Student: The target is a bacterial DUF2750 domain-containing protein. What is its site like?

Its sequence: MSVAGAQAEAFYSELLDGGAVFTVRDDRGYPAPQNGSGQRAQPFWSKRSRAEHIVDSVPAYGGFDVVEIDGERWRERWLPGLEKDGIHVGLNWSGDDATGYDLPPADVLRNLDARAGSLD

The starting nanobody: QVQLQESGGGLVQAGGSLRLSCTTSGFDFSQIDLSWFRQAPGEEREFVGAISSSGDKTDYADSVKGRFTISRDNAKNTFYLQMNSLKTEDTAVYYCAKIVFFSTGATPDAVGYWGQGTQVTVSS

The two are predicted to dock like this:
Amino acid sequence: MSVAGAQAEAFYSELLDGGAVFTVRDDRGYPAPQNGSGQRAQPFWSKRSRAEHIVDSVPAYGGFDVVEIDGERWRERWLPGLEKDGIHVGLNWSGDDATGYDLPPADVLRNLDARAGSLD
Amino acid sequence: QVQLQESGGGLVQAGGSLRLSCTTSGFDFSQIDLSWFRQAPGEEREFVGAISSSGDKTDYADSVKGRFTISRDNAKNTFYLQMNSLKTEDTAVYYCAKIVFFSTGATPDAVGYWGQGTQVTVSS
């Protein structure tokens, strides 16, 4: 499993455990950089420490603040809003350039539902 | 690049009226939900009102209801705030905002992108 694949898989389990996601913003709002195919994606992290590490270690992110979003609100309000906007969800982007997988919000929701259905 | 640009701010006497405009770029204007917020010195940004992308849903803060009207003109890609019966308490920097989703009583954390702000000063 690739590093990006492992980070994407960890996103779901950590979100289900912690009940929150984390993103970054500055005084202009939430960044949604383009990936290699030109698709815009907003980065999300499943732990505060993951987002803080990116802010602390990746120069492009050094001017942002970490923001917590409640997991239920994220699933019910944010994901449909991002889908309408045509913005993908970046999943636990990591490394020197803060890279990783991104998926359509509908696919992320489907993946969360499948994993939530397998819990006690 | 995504941009929201407010205009129309200024100095006005209490009881007067003022119309703010917001233009956007980097979005399909017809698909976005928009809001006005304001911030007085030393205060947090306060929701003023919002309008859905189609214009069929609006919401206003209780403090401005009946005095302020939000509208949009999708043909001109422009979003408006008409402020009537202005009070000194309305003095603030007013921000146009693209919100991630429409909701009643929107909070700043649901704002996807902020404008630069325009000053409104209401003198007694």

Tutor: The site combines a helical stretch with neighbouring loops and strands. Numbering runs sequentially along each chain, not by an antibody scheme. All structures and changes in binding here are computed, and none is confirmed by measurement.

Student: Can I order D109T without worrying about losing binding?

Tutor: No, predicted binding drops sharply. In CDR3, Asp109 forms a salt bridge with target Arg73 and a backbone hydrogen bond to target Tyr30. The variant has no reliable pose, but threonine lacks the negative charge that suits arginine, a likely cause. The starting design remains the running best.

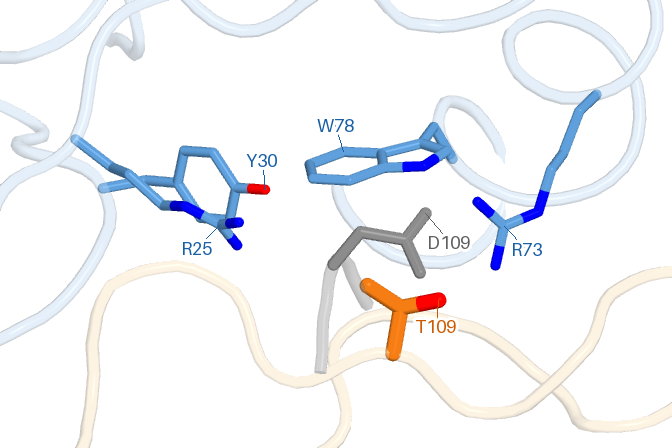
D109T laid onto the earlier pose near target Tyr30 and Arg73, with the old side chain gray, the new one orange and target residues blue. Only one of the repeated predictions is pictured each time, with dashes for its possible hydrogen bonds; the text follows the consensus of the predictions, so the two can differ.

Student: Before I put V100L on the order sheet, does it hurt binding?

Tutor: Yes, predicted binding suffers badly. Val100 in CDR3 rests against target Trp78 and Gly81. Leucine is also hydrophobic, yet the variant cannot be placed with confidence, so its longer, differently branched shape may fit this helix poorly.

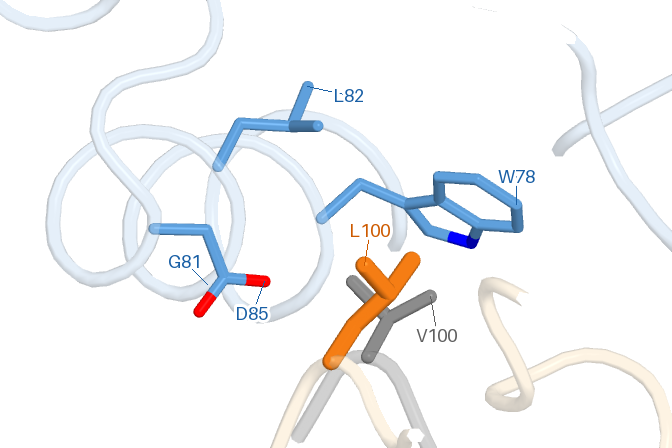
V100L beside target Trp78, Gly81, Leu82 and Asp85.

Student: I'm curious whether S53R leaves the target bound more firmly than the running best does.

Tutor: No, less firmly, by prediction. Ser53 in CDR2 hydrogen-bonds to target Lys84. The variant's pose is uncertain, but a long, positive arginine could lose that bond and repel the lysine.

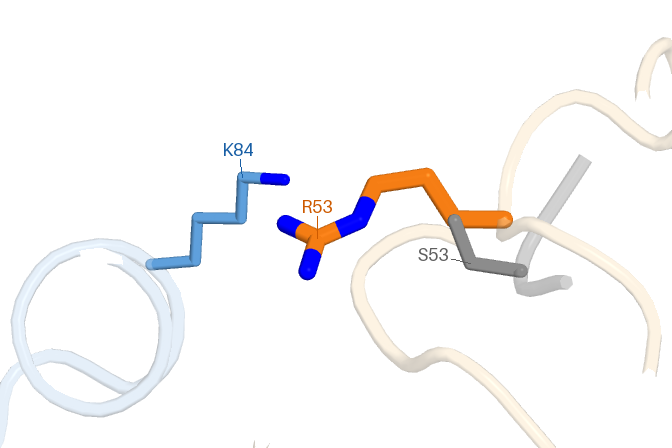
S53R beside target Lys84.

Student: How does F102I affect the thermodynamic favourability of binding?

Tutor: It is predicted to fall steeply. Phe102 in CDR3 hydrogen-bonds to target Arg77 through its own backbone. Isoleucine could do that too, yet no dependable pose emerges, so this contact does not explain the loss.

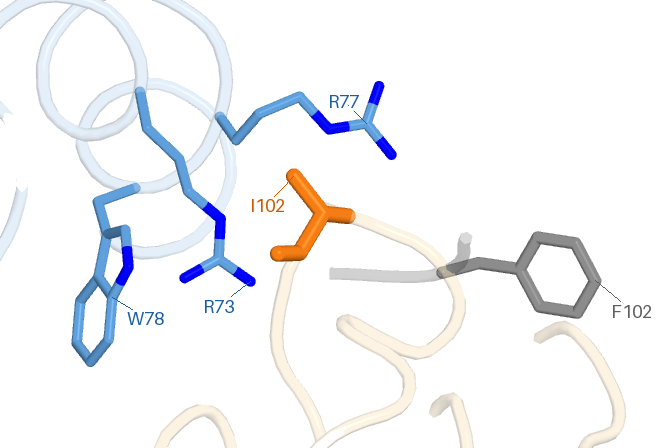
F102I laid onto the earlier pose near target Arg73, Arg77 and Trp78.

Student: True or false: the D109K variant binds less tightly than the running best.

Tutor: True, far less tightly in the prediction. The aspartate that pairs with target Arg73 becomes positive, and the binder's placement is unclear. Repulsion may contribute, but since neutral threonine also fares badly, losing the acid may be enough.

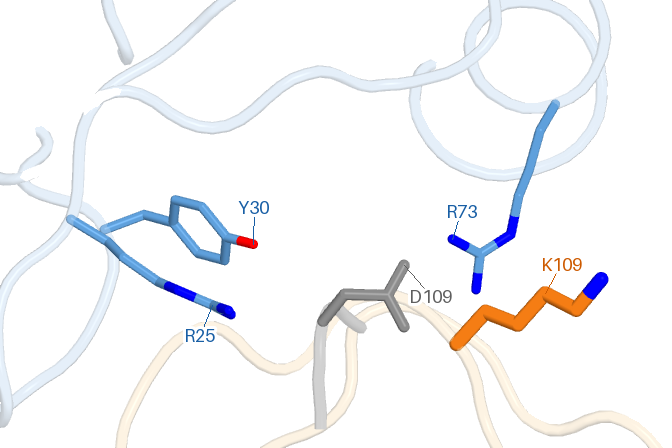
D109K laid onto the earlier pose near target Arg25, Tyr30 and Arg73.

Student: Suppose V100H were present. Would this become a poorer binder?

Tutor: Yes, a much poorer one is predicted, with no trustworthy pose. A polar ring replaces the compact valine against target Trp78 and Gly81, probably suiting neither the shape nor the hydrophobic character of that patch.

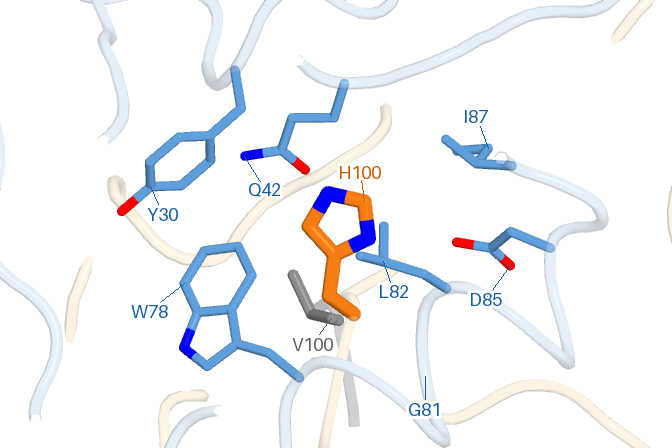
V100H among target residues including Trp78, Gly81 and Leu82.

Student: Can I order F101I and expect to keep binding?

Tutor: No, expect a large drop. Phe101 in CDR3 lies against target Arg77 and Trp78, both good partners for an aromatic ring. The variant has no settled pose, suggesting that hydrophobicity alone cannot replace that flat surface.

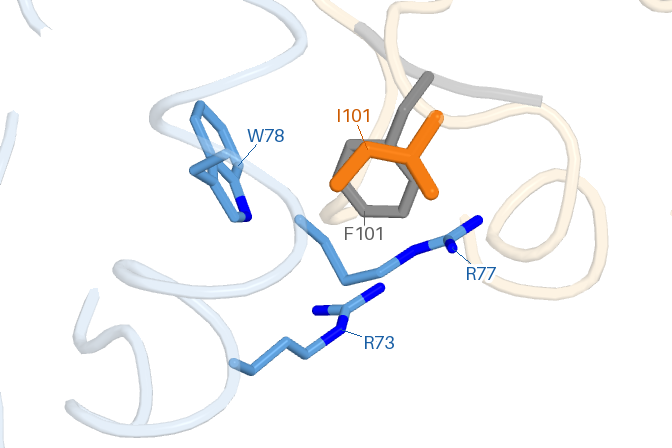
F101I laid onto the earlier pose near target Arg73, Arg77 and Trp78.

Student: Before V111Y goes on the order sheet, does it hurt binding?

Tutor: Yes, modelled binding suffers greatly. Val111 in CDR3 only grazes target Tyr30. There may be no room for a bulky tyrosine, though without a credible pose that remains a guess.

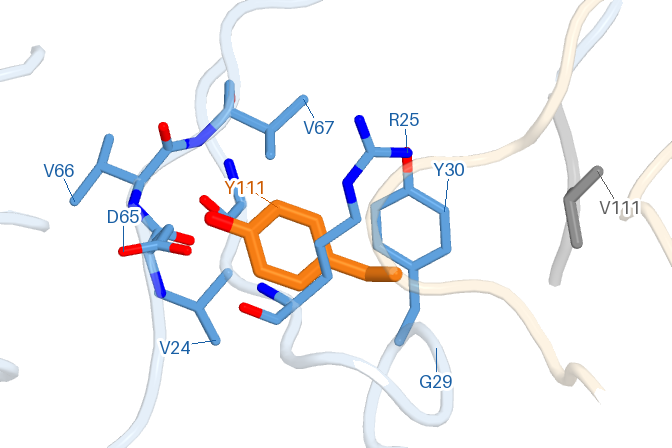
V111Y laid onto the earlier pose near target residues including Arg25, Gly29 and Tyr30.

Student: Does Q31Y leave the target bound more firmly?

Tutor: No, much less firmly, as computed. Gln31 in CDR1 just brushes target Lys84, and the tyrosine variant cannot be positioned reliably. So faint a contact does not account for so large a loss.

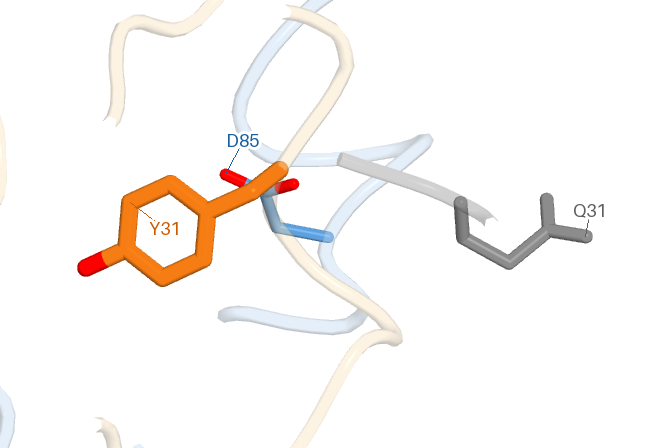
Q31Y laid onto the earlier pose near target Asp85.

Student: What does K98I do to the favourability of binding?

Tutor: It goes far down in the prediction. Lys98 in CDR3 forms a salt bridge with target Asp85. No convincing pose emerges, plausibly because isoleucine leaves that acid without its positive partner.

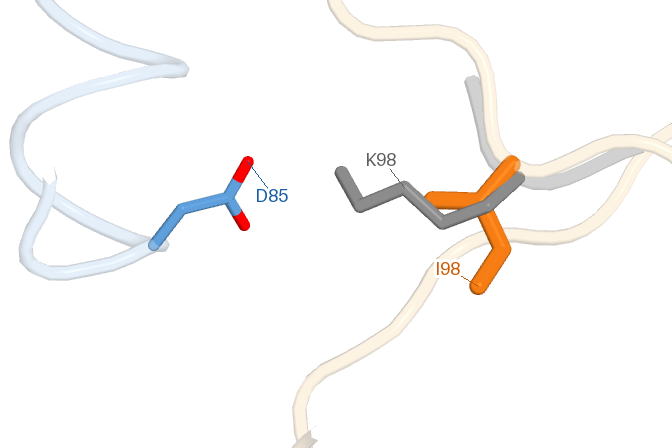
K98I laid onto the earlier pose near target Asp85.

Student: True or false: V100I binds less tightly than the running best.

Tutor: False; predicted binding is roughly equal. Ile100 keeps the contact with target Trp78 and leans on target Tyr30 in place of Gly81. Like valine, and unlike leucine or histidine, isoleucine branches at its first side-chain carbon, which may be the shape needed here. The starting design stays the running best.

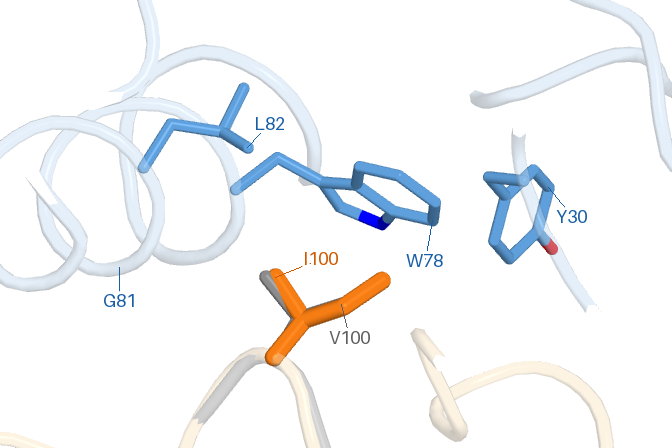
V100I beside target Tyr30, Trp78, Gly81 and Leu82.

Student: Suppose G112Q were present. Would the binder be poorer?

Tutor: No, it is predicted to be far better. Gly112 in CDR3 makes a backbone-to-backbone hydrogen bond with target Tyr30. Glutamine keeps it and adds hydrogen bonds to that residue's backbone and to target Gln42, while binder Tyr113 gains one to the backbone of target Ala32. An amide can both donate and accept, so it probably satisfies polar groups that glycine cannot reach. G112Q is carried forward.

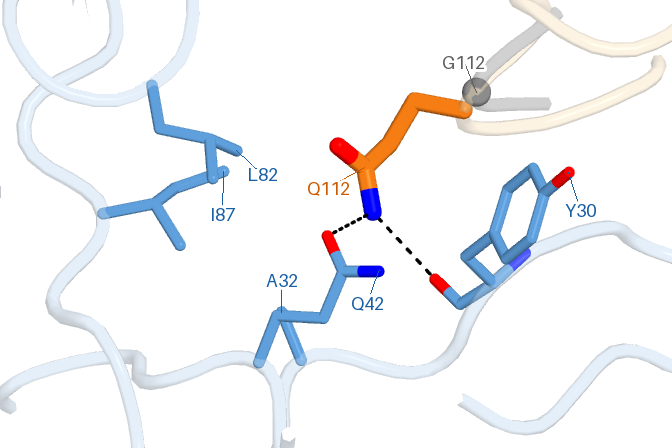
G112Q beside target residues including Tyr30, Ala32 and Gln42.

Student: Can I add A110E without worrying about losing binding?

Tutor: Yes, binding is expected to improve. Ala110 in CDR3 scarcely reaches target Arg73 and Trp78, whereas glutamate forms a salt bridge with that arginine. Binder Asp109 switches its own bridge from target Arg73 to target Arg25. Giving each arginine an acidic partner likely explains the gain, and A110E joins the running best.

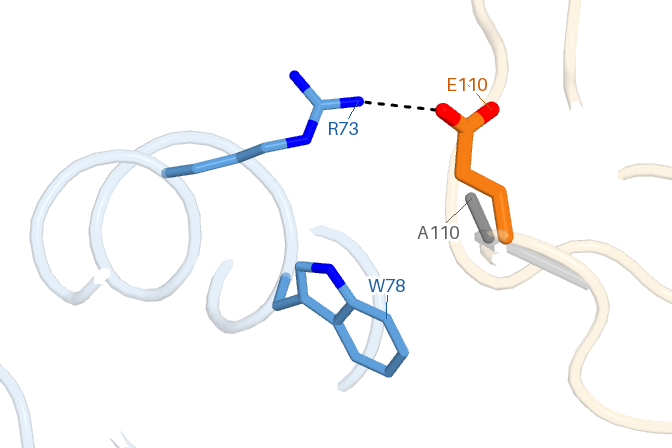
A110E beside target Arg73 and Trp78.

Student: Before I order Q31K, does it hurt binding?

Tutor: No, it is essentially neutral in the prediction. Glutamine and lysine alike only skim target Lys84 and Asp85, and the new charge forms no salt bridge. The position may tolerate flexible chains better than tyrosine's ring. The edit is not kept.

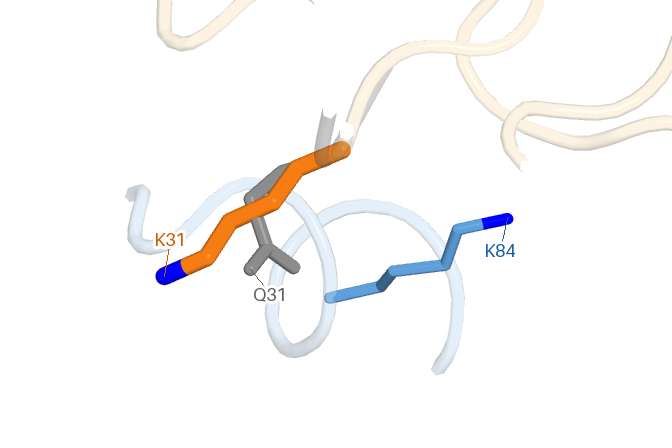
Q31K beside target Lys84.

Student: I'm curious whether G26D holds the target more firmly.

Tutor: No, about as firmly, as modelled. Gly26 in CDR1 has a marginal contact with target Arg40, and aspartate makes no lasting contact at all. An acid apparently gains little unless it is positioned to pair. The running best is unchanged.

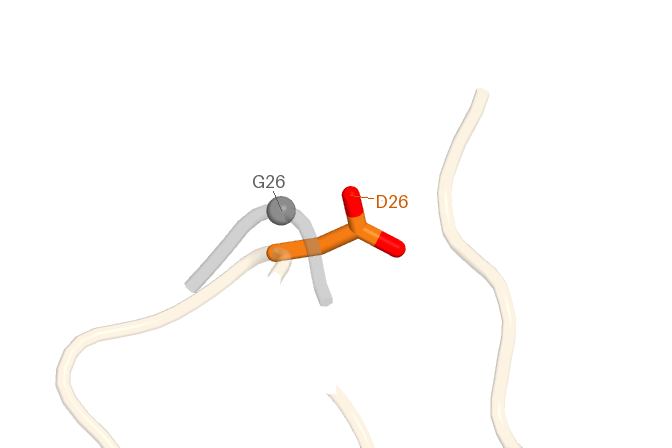
G26D, with no target residue close enough to be drawn.

Student: How is the favourability of binding affected by F101E?

Tutor: It is computed to drop sharply. The ring's packing against target Arg77 and Trp78 gives way to a backbone hydrogen bond to Arg77 and a salt bridge with target Lys84. Binder Ser103 gains a hydrogen bond, and binder Glu110 a salt bridge, with target Arg77. However, binder Val100 loses contact with target Leu82, and binder Gln112 loses its side-chain bonds to target Tyr30 and Gln42. Together with F101I, this suggests that the ring seats the loop in a way new polar contacts cannot replace. Phe101 stays.

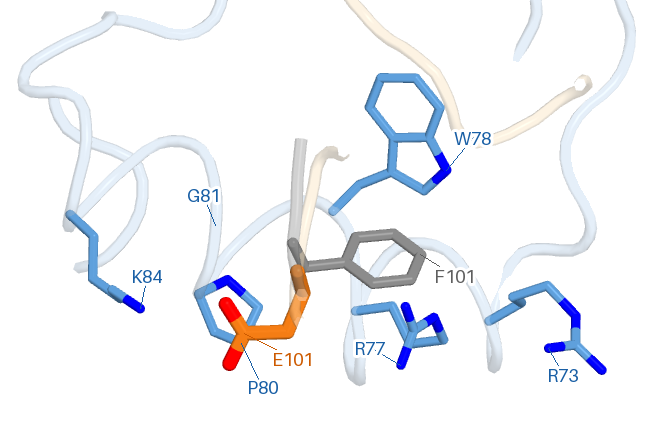
F101E beside target residues including Arg77, Trp78 and Lys84.

Student: True or false: I32A binds less tightly than the running best.

Tutor: False; it is predicted to bind more tightly. In CDR1, both Ile32 and its alanine replacement make only glancing contact with target Asp85, so the contacts leave the gain unexplained. I32A is carried forward.

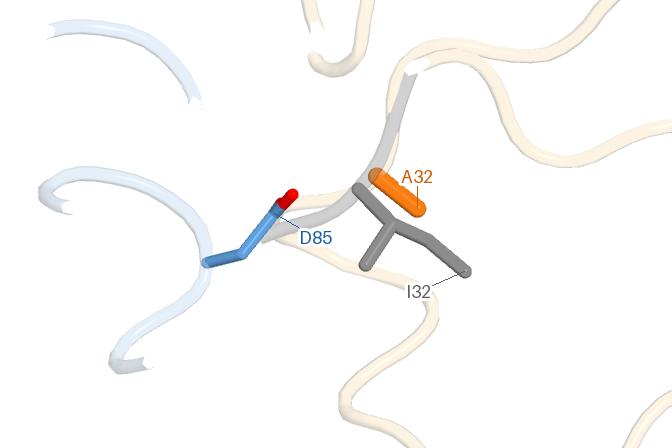
I32A beside target Asp85.

Student: Which design ranks highest overall?

Tutor: The I32A/A110E/G112Q variant, which is predicted to bind far better than the start and has a confidently modelled interface.

Its sequence: QVQLQESGGGLVQAGGSLRLSCTTSGFDFSQADLSWFRQAPGEEREFVGAISSSGDKTDYADSVKGRFTISRDNAKNTFYLQMNSLKTEDTAVYYCAKIVFFSTGATPDEVQYWGQGTQVTVSS

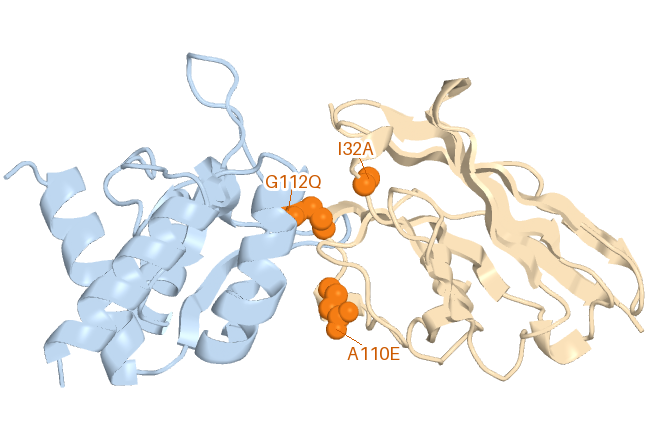
The final complex, with the target pale blue, the binder pale orange and the side chains changed by I32A/A110E/G112Q as orange spheres.

Student: What does this target want from a binder?

Tutor: The predictions favour an interface carried mainly by CDR3. Against the helix around target Trp78, they favour valine or isoleucine at binder position 100 and phenylalanine at 101 and 102. Around that core they favour matched charges: binder Lys98 with target Asp85, and binder Asp109 and Glu110 with target Arg25 and Arg73. Glutamine at binder position 112 supplies hydrogen bonds to target Tyr30 and Gln42.

Outside CDR3, they favour the binder's small Ala32 and Ser53. Binder Asp33 pairs with target Lys84 and framework Trp114 bonds to the backbone of target Arg28, though no trial tests either.

They disfavour removing the charges at binder positions 98 and 109, replacing the rings at 101 and 102, and introducing leucine or histidine at 100, arginine at 53, or tyrosine at 31 or 111.